User: The site on this CdiI immunity protein domain-containing protein mixes acidic side chains, exposed backbone and hydrophobic patches. How can a minibinder cover the greasy parts while satisfying the polar groups beside them?

Target: MEWFERLADKYNLFACEQDMGITNANGDRLDEYIDIFLNHQAEDKWEWEELADLVFESANEIMLDGELSIEQTERIKLIVLEHKDKYPNQFKYWINFSNETDYPIKKLVKLGIVK

Starting binder: MRNRERIVSAVRAIIRRLAGVMAPFRDDPRFVEYLAVLEEDEDNDPVDAREFAREAREYVEELEDNSDKHDPREVKRALKPILVLIAVLDKELQ

Here is the predicted structure of the unmutated complex.
Amino acid sequence: MEWFERLADKYNLFACEQDMGITNANGDRLDEYIDIFLNHQAEDKWEWEELADLVFESANEIMLDGELSIEQTERIKLIVLEHKDKYPNQFKYWINFSNETDYPIKKLVKLGIVK
Amino acid sequence: MRNRERIVSAVRAIIRRLAGVMAPFRDDPRFVEYLAVLEEDEDNDPVDAREFAREAREYVEELEDNSDKHDPREVKRALKPILVLIAVLDKELQ
């Protein structure tokens, strides 16, 4: 069983070989996705990259229609702070969008990896 | 999970994401009508899923062709997950 099929079965996601995290994003599941990221024991580094994308894209969805809770904001900041040196290219993806209007999560990710 | 449940879930995911992407294009009269239909579609009554998949793909192609007012790379980045979800839906319909 492929890694993305295993994640899909375990966490009730659509099985997608590419862009799995972004494709499965859902603001209504953000708290669950944060818990998955924090508790999952990944075998491969791309699992962490996809789970991070799952969190960030889901948070972005909420931020387009409202605001993250204080707790959600702090937990996402901790994810960025603790993992930025492990996956620098992953966080580079999220800060390279041209504007914050369509991608408000960019601002939060930038705070975690600045300097 | 039953095949029908996966189809309904995929349709809902596609609708949700199209509504998010179409907000930047809301002033374009070609997309105003489609956004209104999306907002009126109820979560509890999935449309003919094959017809929906065809229509969603056509709308994605139209959005790509009419993205002159936005950075085309950002538009493609926003639309790619929708195309992946349509492919997931097509697979479930086979």

Reply: Each round tests substitutions on the template, the best design so far, and only an improvement replaces it. All structures and outcomes here are computed predictions, not laboratory measurements.

User: What do R16->F and P24->S, both in binder helix 1, do?

Reply: They give a far poorer predicted binder. R16 hydrogen-bonds to the backbone of target A25, rests against target N26 and forms a salt bridge with target E61, while P24 has no steady partner. Phenylalanine cannot supply those polar bonds, a plausible cause, though the variant has no reliable pose.

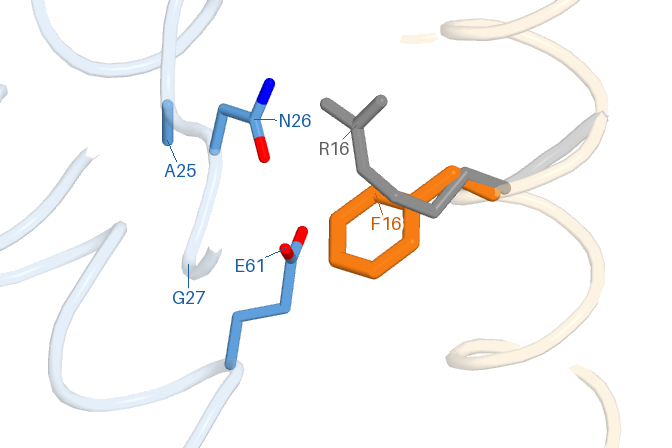
R16->F laid onto the template's pose, with the old side chain gray, the new one orange and target A25, N26 and E61 blue. Only one of the repeated predictions is pictured each time, with dashes for its possible hydrogen bonds; only those that persist from model to model count as bonds in the text.

User: What about R17->F in helix 1 with R77->Q in helix 4?

Reply: This is a much poorer predicted binder, with no dependable placement. In the template, R17 hydrogen-bonds to the backbone of target I22 and R77 lies against target Y93. Losing either arginine could be responsible.

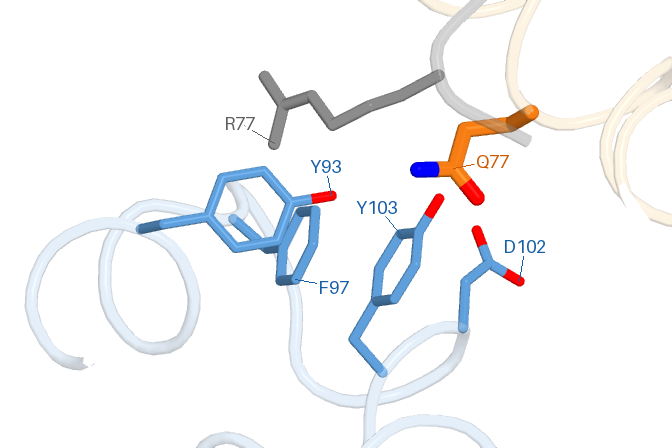
R77->Q laid onto the template's pose, near target Y93 and F97.

User: And S9->E in helix 1 with E74->H in helix 4?

Reply: The pair makes a better predicted binder and becomes the template. Position 9 touches target F14 before and after. H74 keeps the hydrogen bond to target N99, meets target Y103 and removes a negative charge near target D102. Binder R77 also gains contact with target I22. Reduced repulsion may help, but neither substitution is tested alone.

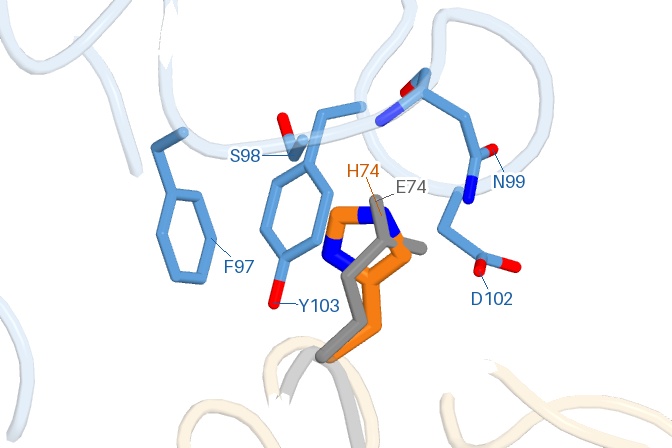
E74->H beside target S98, N99, D102 and Y103.

User: How does E9->Y fare with R26->V, in a binder loop?

Reply: The result is a poorer predicted binder. E9 sits against target F14, and R26 forms a salt bridge with target D65. Valine cannot keep that bridge and tyrosine may fit awkwardly, but the pose is too uncertain to tell.

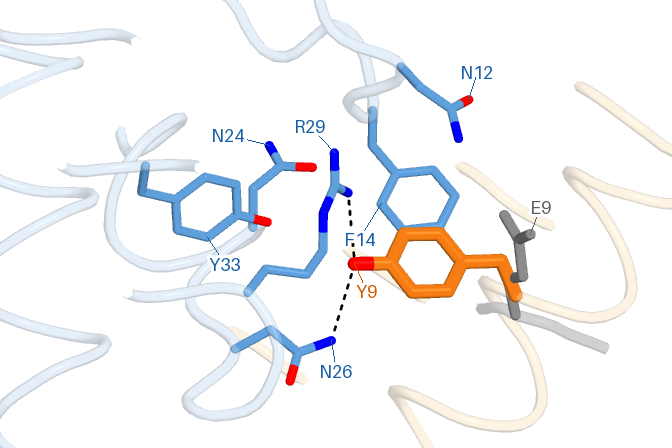
E9->Y among target N12, F14 and N24.

User: What comes of P24->L together with K80->R and V84->I in helix 4?

Reply: A better predicted binder, so all three carry forward. L24 reaches target D102, where proline had no lasting contact. R80 preserves the salt bridge with target D19, and I84 adds target D19 to its contacts with target C16 and T23. Binder P81 now meets target T23 too. The larger side chains may fill the interface more fully, though their separate shares are unknown.

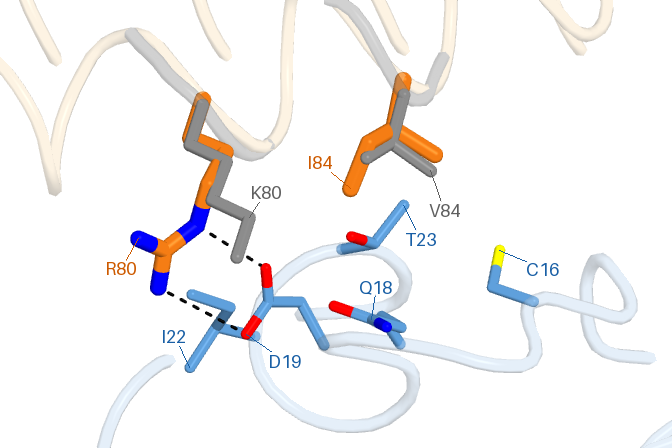
V84->I and K80->R with target C16, D19 and T23.

User: Suppose A10->V and R16->S in helix 1 accompany L85->F in helix 4.

Reply: That makes a far poorer predicted binder, without a trustworthy pose. Serine is probably too short to replace R16 at target A25, N26 and E61. A10 and L85 both touch target F14, so enlarging them could also crowd that ring.

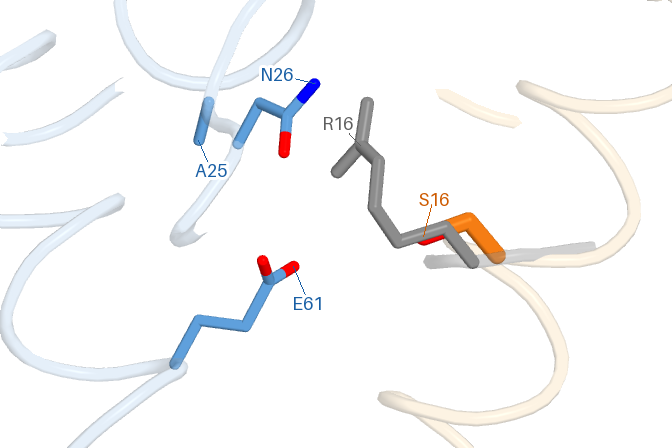
R16->S near target A25, N26 and E61.

User: How about R17->K, R77->V and R80->Y?

Reply: Together they yield a poorer predicted binder. R17 bonds to the backbone of target I22 and T23 and pairs with target E57, whereas K17 leans on target T23 and pairs with target E61. V77 keeps contact with target F97 but loses the salt bridge to target E57 and the hydrogen bond to target Y93. Y80 only grazes target Q18 and D19. Leaving target E57 and D19 without these charged partners probably contributes.

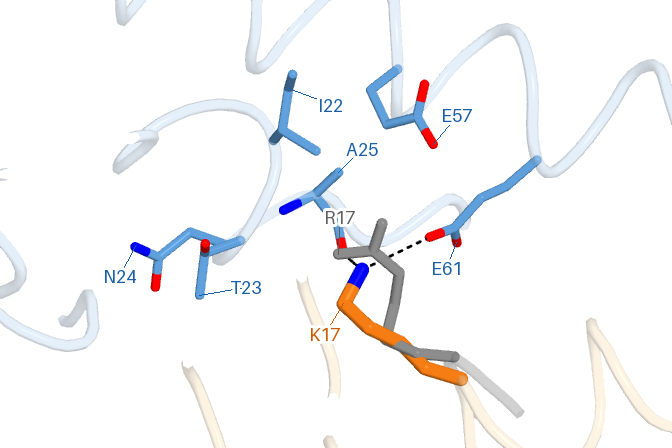
R17->K with target I22, T23, E57 and E61.

User: And R77->P with R80->Q?

Reply: This too is a poorer predicted binder. P77 retains only the contact with target F97, and Q80 merely brushes target D19. Their salt bridges are gone, suggesting that these matter even with binder R17 intact. Proline may also strain helix 4.

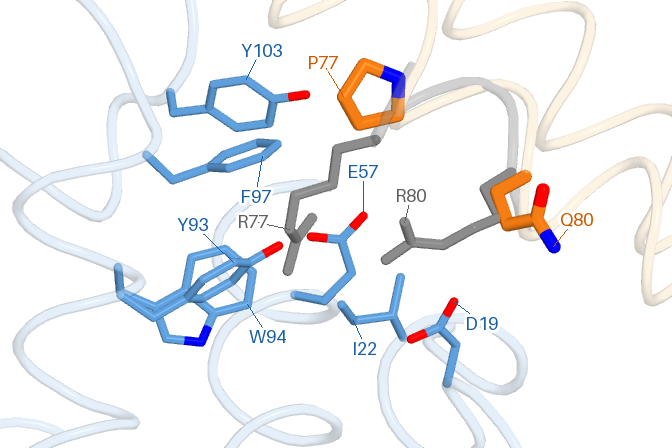
R77->P and R80->Q near target D19, E57, Y93 and F97.

User: What happens with R16->Y and, in helix 4, V88->I?

Reply: The design becomes a far poorer predicted binder. Y16 hydrogen-bonds to target E61 but gives up the salt bridge and the bonds to target A25 and N26. I88 settles against target F14, which valine hardly reached, while binder P81 and I84 lose target T23. Binder R17 picks up target E61, apparently without making up for the losses.

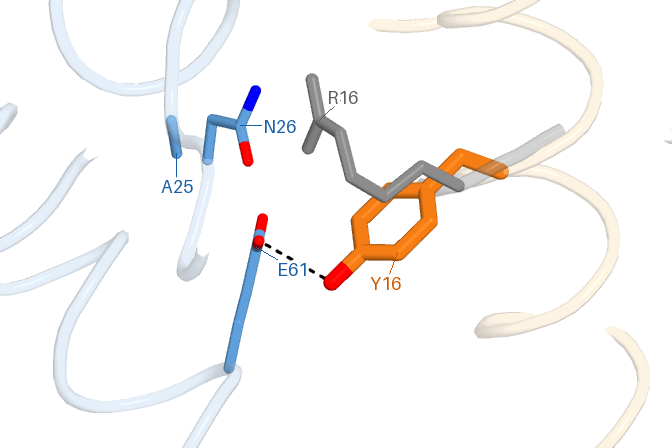
R16->Y beside target A25, N26 and E61.

User: What do R16->L and R26->W give?

Reply: A much poorer predicted binder. L16 still lies against target N26 and E61, but its hydrocarbon side chain offers neither charge nor hydrogen bonds. W26 loses the bond R26 makes to the backbone of target L64 and finds no stable replacement. Simply covering these polar groups seems insufficient.

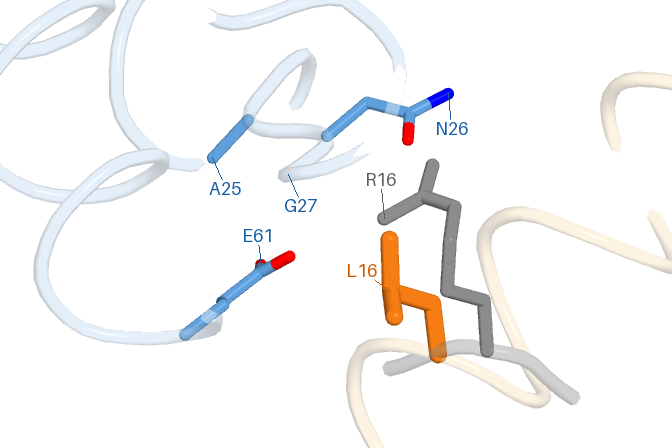
R16->L with target A25, N26 and E61.

User: Consider R17->W, L24->R and R80->I.

Reply: The combination is a far poorer predicted binder and cannot be placed reliably. It removes the charges that pair with target E57 and D19. Arginine at binder position 24 might seem suited to nearby target D102, but any benefit is hidden in this round.

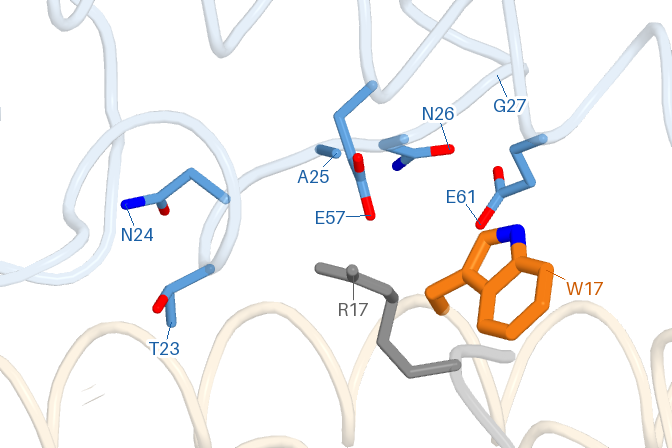
R17->W laid onto the template's pose, near target T23, E57 and E61.

User: Where do R16->A, R77->N and P81->V lead?

Reply: To a far poorer predicted binder with an unresolved pose. The shorter, neutral side chains at 16 and 77 cannot form salt bridges with target E61 and E57. Replacing P81 in helix 4 may also disturb its fit against target I22 and T23.

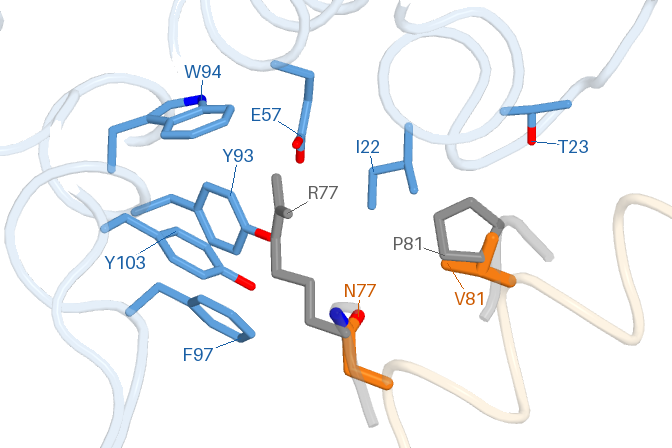
R77->N and P81->V near target I22, T23, E57 and Y93.

User: And A10->M with R16->Q?

Reply: These produce a much poorer predicted binder. M10 stays against target F14, but Q16 only skims target N26 and loses the links to target A25 and E61. Glutamine can donate hydrogen bonds, so the position may need arginine's reach and charge as well.

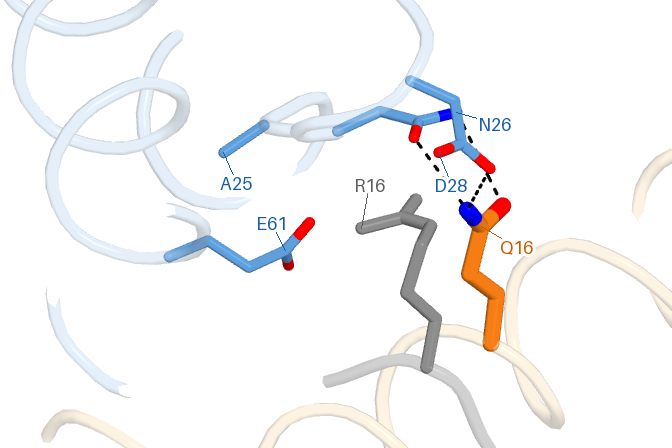
R16->Q beside target A25, N26 and E61.

User: What of R17->I with R73->A and I84->K in helix 4?

Reply: A far poorer predicted binder results, with no credible pose. Isoleucine cannot reproduce the polar bonds of R17, and R73 has only glancing contact with target F97 to lose. K84 could in principle pair with target D19, but it puts a charge where isoleucine fits against target C16 and T23.

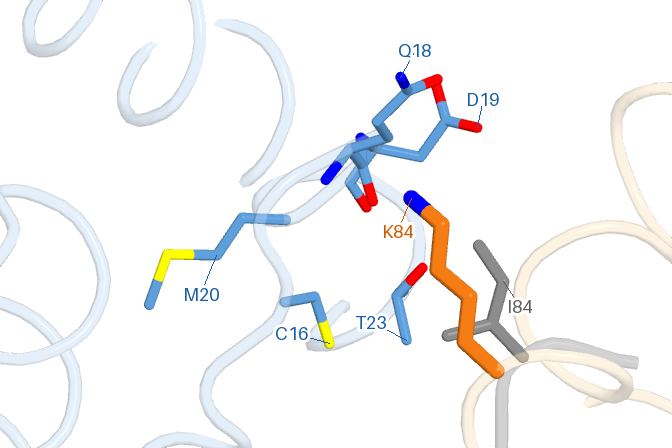
I84->K laid onto the template's pose, by target C16, D19 and T23.

User: How do R17->E and H74->Q turn out?

Reply: They make a far poorer predicted binder, whose placement is uncertain. E17 reverses the charge facing target E57, probably turning attraction into repulsion. H74 rests against target S98 and Y103 in this template, and the effect of replacing it cannot be separated.

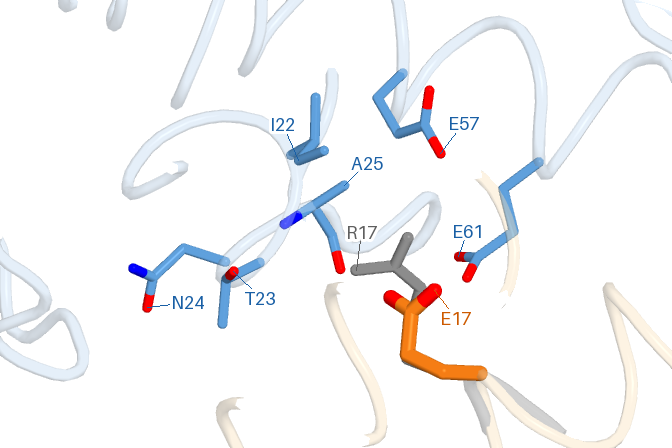
R17->E laid onto the template's pose, near target I22, T23 and E57.

User: What about H74->E with V88->I?

Reply: This is a better predicted binder and the new template. The restored E74 hydrogen-bonds to target S98 and T101 and to the backbone of target N99, E100 and T101. I88 closes onto target F14. Binder R17 gains a salt bridge with target E61 but loses its bond to target T23, and binder R77 leaves target I22. The backbone of binder D71 also bonds to target E100.

The new contacts seem to outweigh having binder D71 and E74 near that acidic residue. Still, E74 was replaced in an earlier improvement and I88 appeared in a poorer design, so neither earns the credit alone.

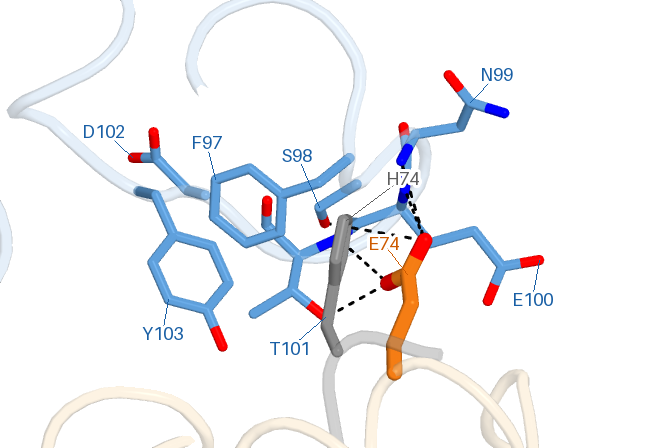
H74->E beside target S98, N99, E100 and T101.

User: And R16->K with L85->K?

Reply: The variant is a far poorer predicted binder and lacks a reliable pose. K16 keeps the charge but lacks the flat, branched group that suits arginine to linking target A25 and E61. K85 brings a charge to the leucine's seat against target F14 and T23. Either could explain the drop.

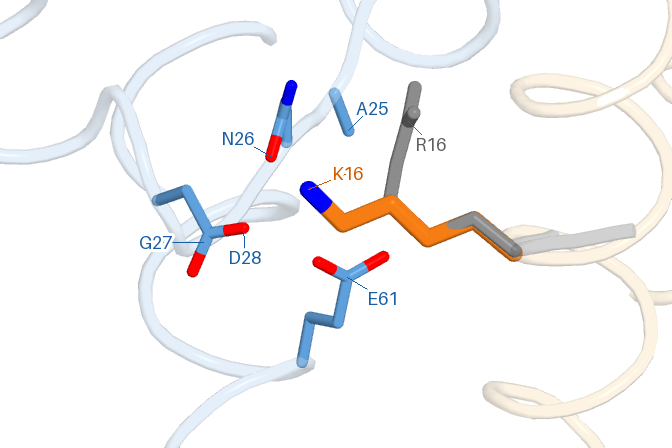
R16->K laid onto the template's pose, near target A25, N26 and E61.

User: Which design is best overall?

Reply: The template from the round with H74->E and V88->I, a far better predicted binder than the start. It carries S9->E, P24->L, K80->R, V84->I and V88->I, with position 74 back at glutamate.

Final binder: MRNRERIVEAVRAIIRRLAGVMALFRDDPRFVEYLAVLEEDEDNDPVDAREFAREAREYVEELEDNSDKHDPREVKRALRPILILIAILDKELQ

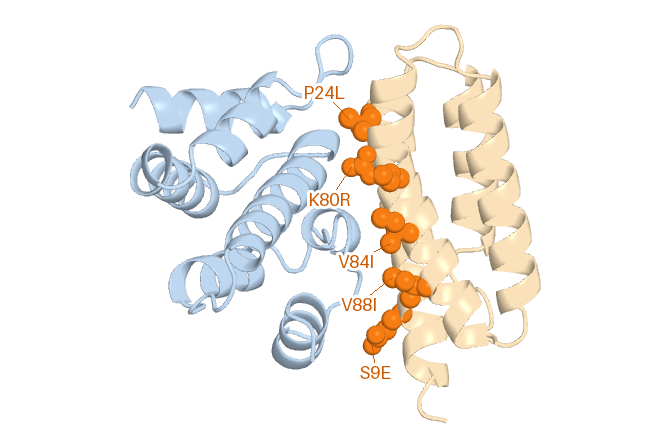
The final complex, with the target pale blue, the binder pale orange and side chains that differ from the start as orange spheres.

User: What does this target want from a binder?

Reply: The predictions favor arginines facing its acids and exposed backbone. In helix 1, R16 links target E61 with the A25 backbone, and R17 links target E57 and E61 with the I22 backbone. In helix 4, R77 engages target E57, Y93 and F97, while R80 pairs with target D19, as lysine also can. Every round that removes one of these arginines gives a poorer predicted binder, though always alongside other substitutions.

Around them, the predictions favor nonpolar side chains: binder A10, A13, L85 and I88 around target F14, binder P81 and I84 against target T23, and binder L24 against target L64, T101 and Y103. Binder position 74 appears to suit a hydrogen-bonding partner for the target loop from S98 to T101, with the choice of glutamate or histidine depending on context.

They argue against trading the arginines for neutral or acidic residues, assuming lysine will serve at 16 or 17, and putting charge at 84 or 85.